# A nanobody against a MerR-type helix-turn-helix protein

The starting design is a 114-residue nanobody that lays CDR2 across the helices of an HTH MerR-type domain-containing protein from Bacillales. CDR1 reaches a neighbouring loop, with CDR3 and the framework at the margins.

Target: MVVVKIGEYADLTGISKDTIRYYEKIGLLEPEIKNKHRNYKDNDAILINTIIKLKQTGFSLLEIKILFDWSKNLDQHKKLTQMEIQNVLQIKEIFQNKYAQIEQQENHIKQIKQVLLNANHKMEQLLERNKG

Starting nanobody: QVQLQESGGGLVQAGGSLRLSCAASGSLIISAIMGWYRQAPGKQREFVAISNFWDTLYAGSVKGRFTISRDNAKNTVYLQMNSLEPEDTAVYYCNVYYRGVSYWGQGTQVTVSA

Predicted structure:
Amino acid sequence: MVVVKIGEYADLTGISKDTIRYYEKIGLLEPEIKNKHRNYKDNDAILINTIIKLKQTGFSLLEIKILFDWSKNLDQHKKLTQMEIQNVLQIKEIFQNKYAQIEQQENHIKQIKQVLLNANHKMEQLLERNKG
Amino acid sequence: QVQLQESGGGLVQAGGSLRLSCAASGSLIISAIMGWYRQAPGKQREFVAISNFWDTLYAGSVKGRFTISRDNAKNTVYLQMNSLEPEDTAVYYCNVYYRGVSYWGQGTQVTVSA
Repeated sequence: MVVVKIGEYADLTGISKDTIRYYEKIGLLEPEIKNKHRNYKDNDAILINTIIKLKQTGFSLLEIKILFDWSKNLDQHKKLTQMEIQNVLQIKEIFQNKYAQIEQQENHIKQIKQVLLNANHKMEQLLERNKG
Repeated sequence: QVQLQESGGGLVQAGGSLRLSCAASGSLIISAIMGWYRQAPGKQREFVAISNFWDTLYAGSVKGRFTISRDNAKNTVYLQMNSLEPEDTAVYYCNVYYRGVSYWGQGTQVTVSA
């Protein structure tokens, strides 16, 4: 495992030191503390990458916190309690809502693409009418 | 508390493929991080690939050639190694990071001949 200090880790991950510290403050990242220094490892890097990808998909940090807290305590090899079932339903609803939001964005992008295709066709028609 | 059993190593010609597997004993939580490290003779152990429940991360030297996957029901992680090169020759170690503790397998030898 590679162990680095926060400055080197910020350079490796491409996010600011302040952002890394904020993730620690809200409990999304729990680096090992050794000799009063934070040691960042490969397992911290995958968590940061996961947070970045979820934010890019449109999740808020609060939603990401809910997902991470849910996964920390769930043993999928055991029968779920009623409370754990309610937590899974909450997670499912978060995903369903994000999917609906992305689907709406996809429809808007499709509409924009059609406008551009039609505009290009009109330009081609103008060029054809003015050919030599 | 967590014991790891690797398998799938061996001798292969350059350009070939191998699939490594690692079964973890016991009950693991969803947030367990599982993956692979390797150590070539005279070199330090290096990161190859790791996976959590949501995502995967690869070392640059193997990206596009190696694929990590998980079977969470079986507590098993796989490493599909394609387009193998002699530089991939190493002992491959399974790793599980679970509840703040790293567990290591005994390693499986992968040898890639020219």

All structures and effects here come from computation rather than experiment. Numbering is sequential along each chain, not by an antibody scheme. Mutations are always in the nanobody, and each trial modifies the baseline, the best design so far.

## CDR1 and CDR2 along the target helices

Trial 1 makes I30T and L57I. Ile30 lies against target Trp70, Ser71, Leu74 and Gln76, and Leu57 against target Ala45 and Ile46. The binder bearing both is predicted to engage the target less tightly than the baseline. Thr30 keeps only Leu74, while Ile57 trades Ala45 for Asn49. Threonine may be too small and polar to cover Trp70.

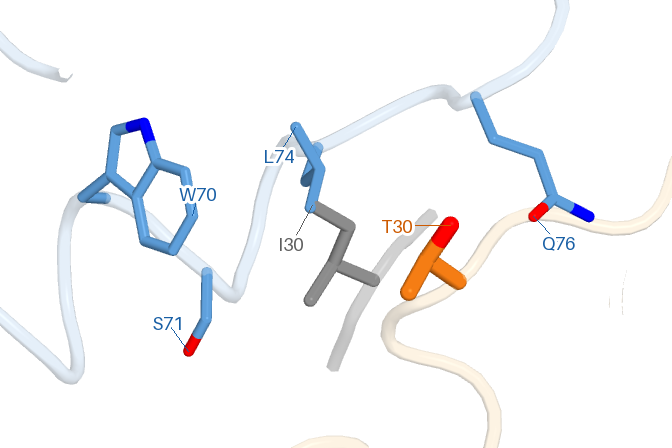
I30T near target Trp70, Ser71, Leu74 and Gln76, with the old side chain gray, the new one orange and target residues blue. Dashes in these pictures mark polar contacts in a single prediction; the text follows the consensus of the predictions, so the two can differ.

Trial 2 combines S27T, S51G and Y97M. Ser27 hydrogen-bonds to target Asp75, Ser51 grazes target Ile46, and Tyr97 rests on target Asn43. Predicted affinity goes down. The variant has no reliable placement, so contacts cannot explain the loss.

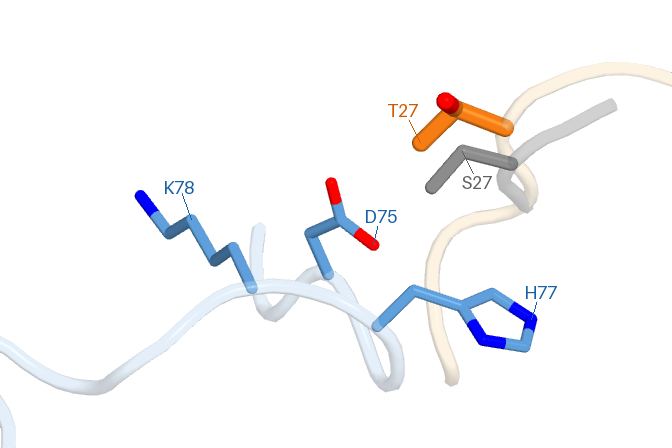
S27T beside target Asp75, His77 and Lys78.

Trial 3 makes N52Y and T56S. Asn52 touches target Ile46 and hydrogen-bonds to target Thr50, while Thr56 brushes target Ile46 and Lys53. With this pair, the nanobody ends up binding better in the model, and it becomes the baseline. The pose shifts: Tyr52 spans target Ile46, Leu47, Thr50 and Phe68, and the nanobody's Phe53 gains target Leu67 and Phe68. Ser56 stays marginal, so the likelier cause is an aromatic ring covering a largely hydrophobic patch.

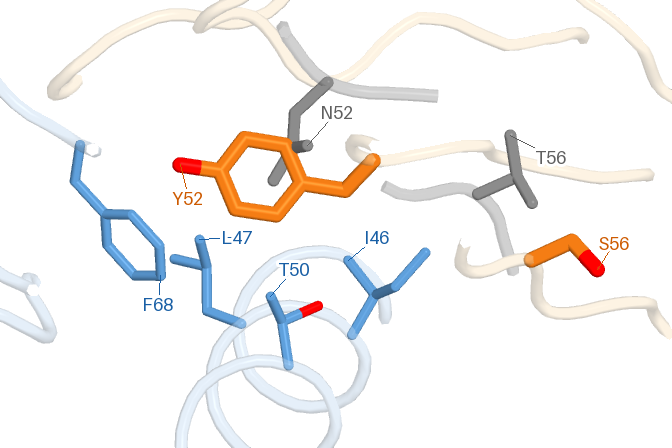
N52Y and T56S with target Ile46, Leu47, Thr50 and Phe68.

Trial 4 brings I29Y, L57M and S102D. Ile29 and Ser102 have no stable partner in this pose, and Leu57 only skims target Asp42, Ala45 and Ile46. The variant is predicted to hold the target more tightly, and all three mutations carry forward. Tyr29 meets target Ser71, Met57 settles along target Ala45, Ile46 and Asn49, and Asp102 grazes target Asn43. The nanobody's Asp55 also gains hydrogen bonds to target Asn49 and the Thr50 backbone. Flexible methionine may follow the helix better than leucine, though its share is not isolated.

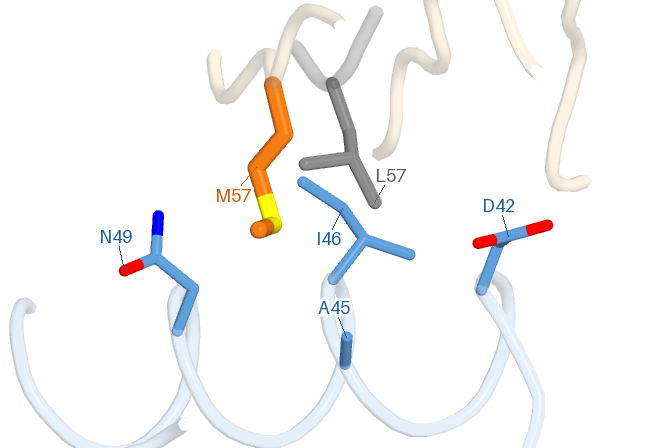
L57M beside target Asp42, Ala45, Ile46 and Asn49.

Trial 5 makes Y29P and I50V. Tyr29 leans on target Ser71, and Ile50 covers target Asp42, Asn43 and Ile46. Computed affinity falls sharply. Pro29 makes only glancing contacts, and Val50 retains just Ile46. Proline may constrain CDR1 awkwardly, while the shorter valine probably leaves a gap.

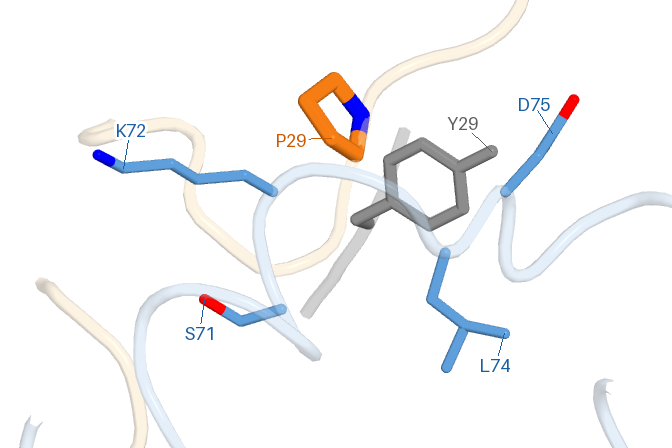
Y29P near target Ser71, Lys72, Leu74 and Asp75.

Trial 6 introduces S31Y, Y98Q and G100R. Ser31 hydrogen-bonds to target Ser71, whereas Tyr98 and Gly100 have no lasting contact. The nanobody ends up with better predicted binding and becomes the new baseline. Tyr31 rests against target Ser71, and both it and Ile30 form main-chain hydrogen bonds with that residue. Tyr29 now lies on target Lys72. Gln98 remains free and Arg100 just reaches target Glu30, so a better-seated CDR1 is a plausible explanation.

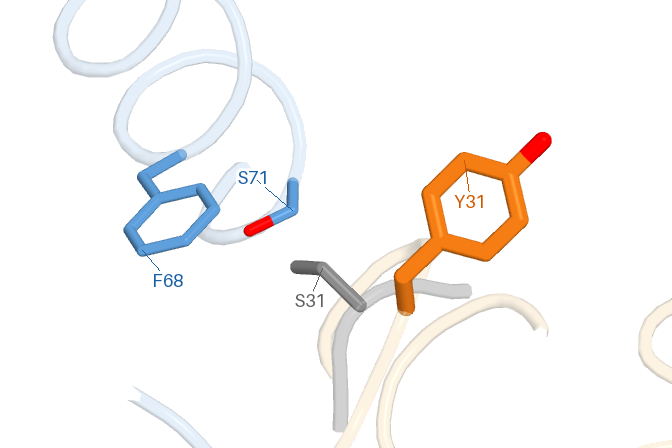
S31Y with target Phe68 and Ser71.

## The surface around target Ile46 and the CDR1 backbone

Trial 7 makes Y29R, I50W and F53L. Tyr29 contacts target Lys72, Ile50 target Asp42 and Ile46, and Phe53 target Leu67, Phe68 and Ser71. This binder is predicted to engage less tightly than the baseline. Trp50 adds target Asn43, but Leu53 keeps only Leu67, Arg29 merely skims the loop, and Ile30 loses its backbone bonds to target Ser71 and Asn73. The lost aromatic coverage may outweigh anything tryptophan adds.

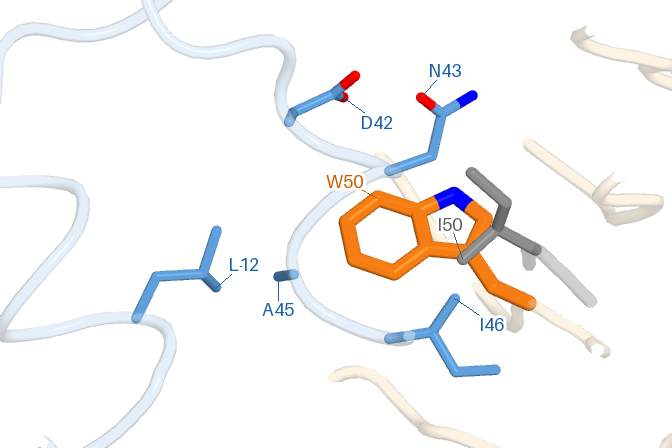
I50W among target Leu12, Asp42, Asn43, Ala45 and Ile46.

Trial 8 combines I33L, I50W and Y97T. Ile33 sits on target Asn43, Ile46 and Leu47, Ile50 on target Asp42 and Ile46, and Tyr97 on target Asn43. Modelled affinity drops. Leu33 keeps the same partners, Trp50 adds Asn43, Thr97 hydrogen-bonds to Asn43, and Arg100 gains a salt bridge to target Asp44. However, Ile30 again loses its backbone bond to target Asn73. Bulk at position 50 may lever CDR1 out of place.

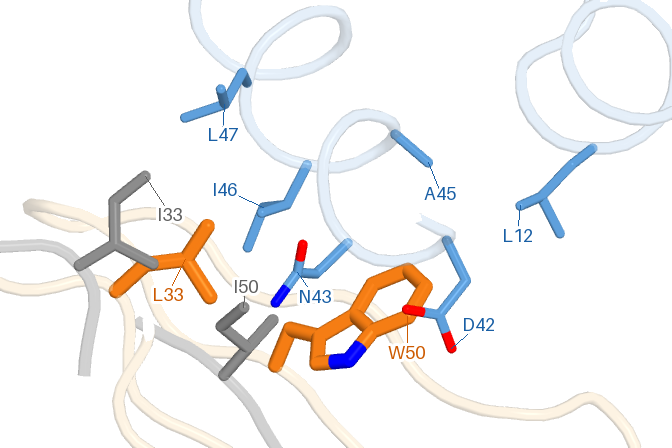
I50W and I33L with target Asp42, Asn43, Ile46 and Leu47.

Trial 9 makes L28V and Y29H. Leu28 shares a backbone hydrogen bond with target Asp75, and Tyr29 lies on target Lys72. Here the nanobody ends up binding far worse in the model. His29 touches target Ser71, Lys72 and Leu74 and bonds to the Lys72 backbone, but Val28 loses Asp75 and Ile30 leaves target Trp70 and Ser71. Histidine's added contacts apparently cannot repay the disturbance to its neighbours.

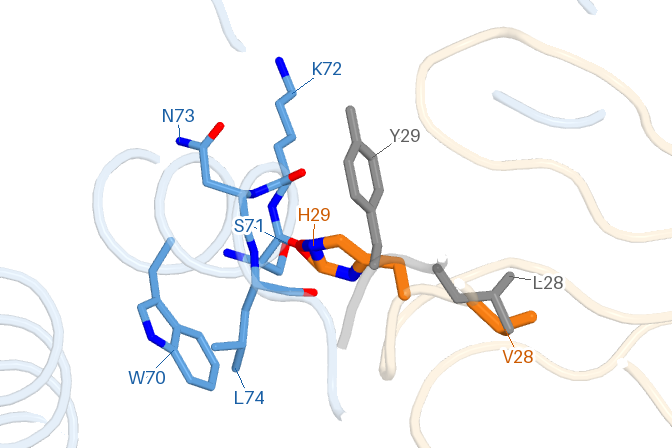
Y29H and L28V along target Trp70 to Leu74.

## CDR2 and the loops on either side

Trial 10 brings I30L, Y52N and R100K. Ile30 contacts target Trp70, Ser71, Asn73 and Asp75, and Arg100 brushes target Glu30. Tyr52 covers target Ile46, Leu47, Thr50 and Phe68 and hydrogen-bonds to target Ser71. The variant is expected to bind less tightly than the baseline. Lys100 meets Glu30, but the pose shifts, Leu30 pairs its backbone with target Leu74, and Asn52 reaches only Ile46 and Thr50. Phe53 also leaves target Leu67 and Phe68, suggesting that the tyrosine helps position its neighbour.

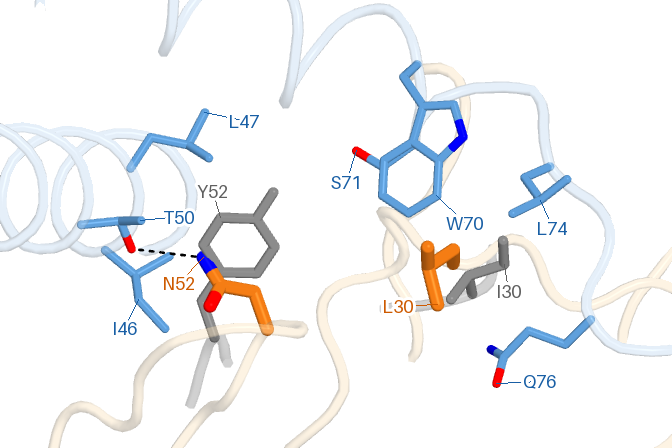
I30L and Y52N with target Ile46, Thr50, Trp70 and Leu74.

Trial 11 exchanges tyrosines through Y29N, Y31G and Y52N. These touch target Lys72, target Ser71 and the patch around target Leu47 and Phe68, respectively. Predicted affinity declines. Asn29 bonds to the Lys72 backbone, Gly31 keeps the main-chain bond to Ser71, and Asn52 bonds to target Thr50. Hydrogen bonds seem a poor substitute for the rings' surface.

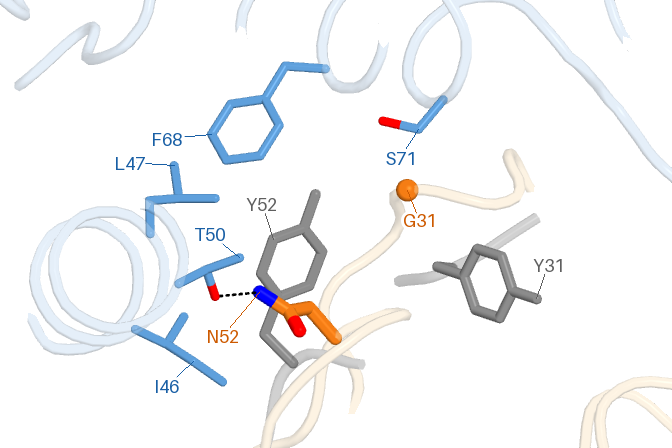
Y52N and Y31G with target Leu47, Thr50, Phe68 and Ser71.

Trial 12 makes L28F, Y31I and M57E. Leu28 and Tyr31 bond through their backbones to target Asp75 and Ser71, respectively, and Met57 lies along target Ala45, Ile46 and Asn49. The nanobody ends up with much worse predicted binding. No dependable pose emerges, so the cause is uncertain, although a charge beside Ile46 could be costly.

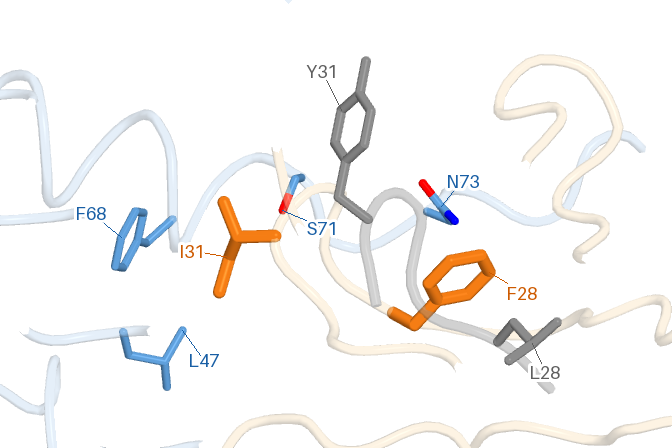
Y31I and L28F near target Leu47, Phe68, Ser71 and Asn73.

Trial 13 pairs I33M with M57Q. Ile33 touches target Asn43, Ile46 and Leu47, and Met57 target Ala45, Ile46 and Asn49. This binder is predicted to engage far less tightly than the baseline. Met33 keeps the same partners, while Gln57 gives up Ala45 and hydrogen-bonds to Asn49 and the Ile46 backbone. Ile30 loses its backbone bonds to target Ser71 and Asn73. Burying an amide may cost more than its bonds return, but I33M could also contribute.

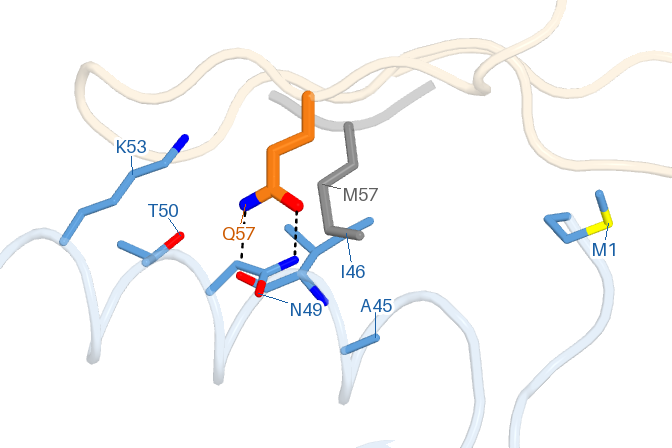
M57Q beside target Ala45, Ile46, Asn49 and Thr50.

## CDR3 and the aromatic side chains

Trial 14 makes R100T and D102V. Arg100 grazes target Glu30, and in this baseline Asp102 forms a salt bridge with target Lys41. Computed affinity drops steeply. The variant cannot be placed with confidence, but removing both charges plausibly costs CDR3 its electrostatic match.

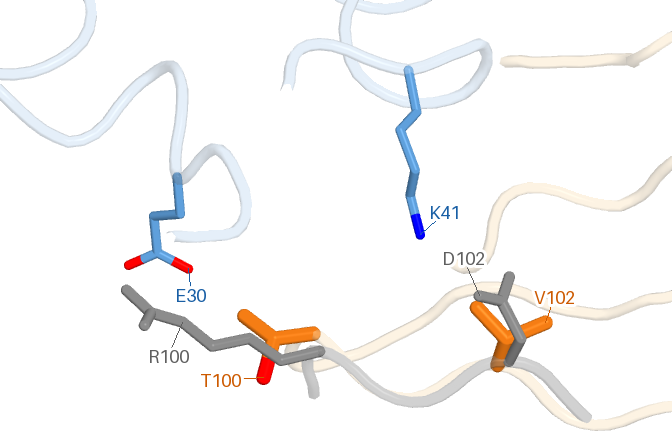
R100T and D102V near target Glu30 and Lys41, with the variant laid onto the earlier design's pose.

Trial 15 combines Y29T, Y52N and R100K. The original residues meet target Lys72, the patch around target Leu47 and Phe68, and, lightly, target Glu30. The nanobody ends up binding worse in the prediction. Thr29 retains Lys72 and Lys100 contacts Glu30, but Asn52 loses Leu47 and Phe68. The pose shifts, moving Ile30 from target Asn73 to Leu74, which again suggests that position 52 influences how CDR1 sits.

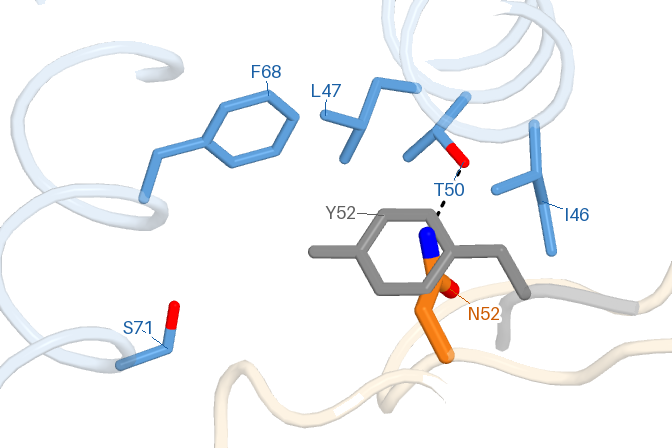
Y52N with target Ile46, Leu47, Thr50, Phe68 and Ser71.

Trial 16 makes Y52N and S56A. Tyr52 stretches from target Ile46 to Phe68 and Ser71, while Ser56 only brushes target Ile46 and Asn49. The binder bearing this pair is predicted to hold on far less tightly. Asn52 retreats to Ile46 and Thr50, the pose shifts, and Ile30 trades its backbone bonds to target Ser71 and Asn73 for one to Leu74. Ala56 remains peripheral, so the missing ring is the likelier cause.

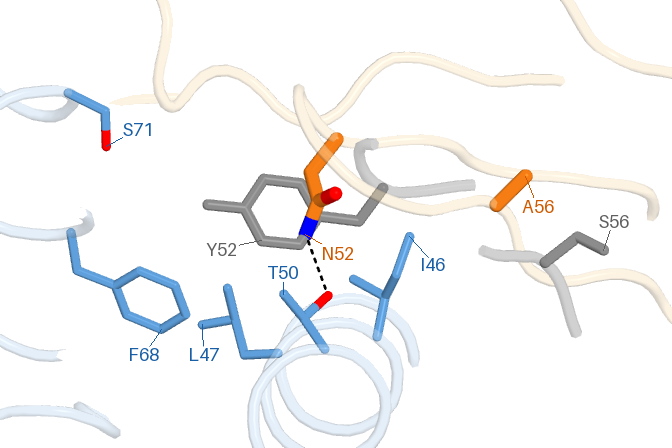
Y52N and S56A with target Ile46, Leu47, Thr50 and Phe68.

Trial 17 introduces Y29D, Y52L and Y97L, replacing tyrosines that touch target Lys72, the patch around target Phe68, and target Asn43. Modelled affinity is much lower. There is no trustworthy pose to interpret. Leucine may lack tyrosine's reach at position 52, but the other mutations could equally be responsible.

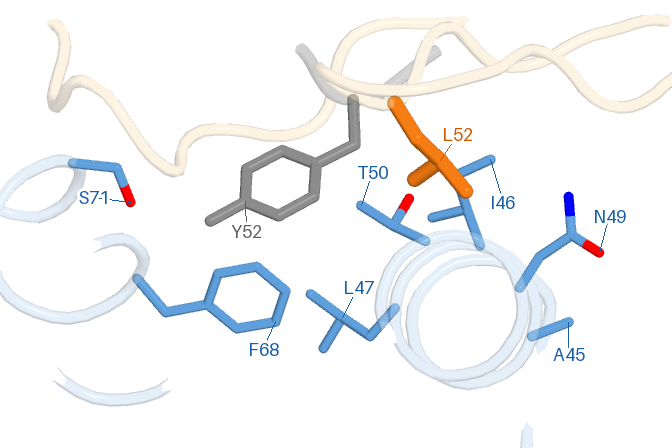
Y52L near target Ile46, Leu47, Thr50 and Phe68, with the variant laid onto the earlier design's pose.

Trial 18 makes Y29Q, W54N and Y97Q. Tyr29 contacts target Lys72, Trp54 lies against target Thr50, Lys53 and Leu54, and Tyr97 touches target Asn43. With these mutations, predicted binding ends up far worse. The placement is too uncertain to show why, though replacing rings with amides presumably sacrifices much buried surface.

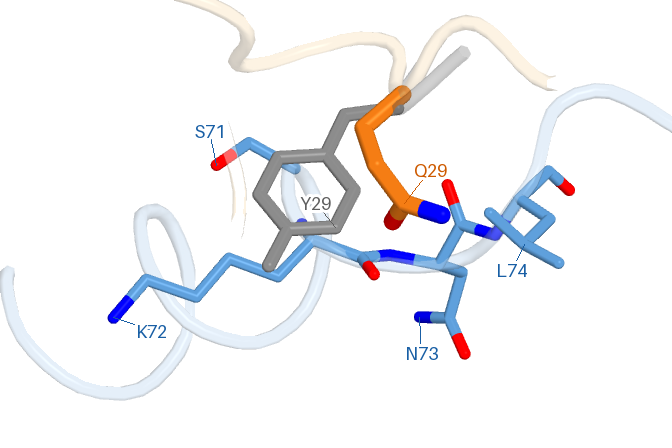
Y29Q near target Ser71 to Leu74, with the variant laid onto the earlier design's pose.

## The interface as a whole

The best design comes from trial 6 and carries I29Y, S31Y, N52Y, T56S, L57M, Y98Q, G100R and S102D. Its interface is confidently modelled, and it is predicted to bind far better than the start.

Final nanobody: QVQLQESGGGLVQAGGSLRLSCAASGSLYIYAIMGWYRQAPGKQREFVAISYFWDSMYAGSVKGRFTISRDNAKNTVYLQMNSLEPEDTAVYYCNVYQRRVDYWGQGTQVTVSA

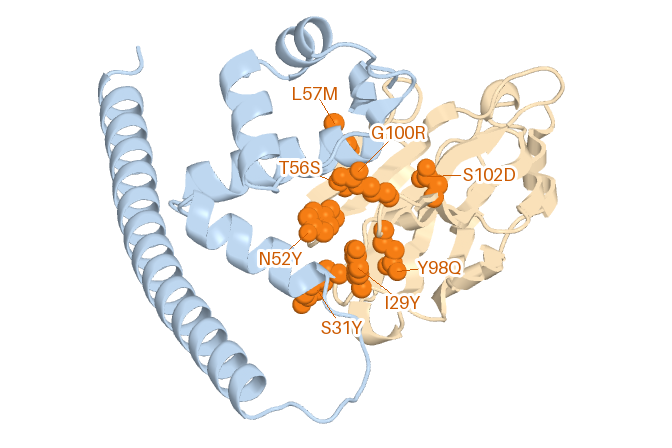
The whole final complex, with the target pale blue, the binder pale orange and side chains that differ from the start as orange spheres.

The predictions favor aromatic coverage of target Leu47, Thr50, Leu54, Leu67 and Phe68, supplied by the nanobody's Tyr52, Phe53 and Trp54. Around target Ile46 they favor moderate hydrophobic side chains: Ile33, Ile50 and Met57. In CDR1 they favor tyrosines at 29 and 31, flanking an Ile30 that touches target Trp70 and bonds to the backbone of target Ser71 and Asn73. The favored design also pairs its Asp55 with target Lys53 and its Asp102 with target Lys41.

Because mutations come in groups, individual preferences remain inferences. The predictions argue against shrinking position 52, putting valine or tryptophan at 50, making 57 polar, stripping the charges from CDR3, or gaining local contacts at the expense of CDR1's backbone pairing.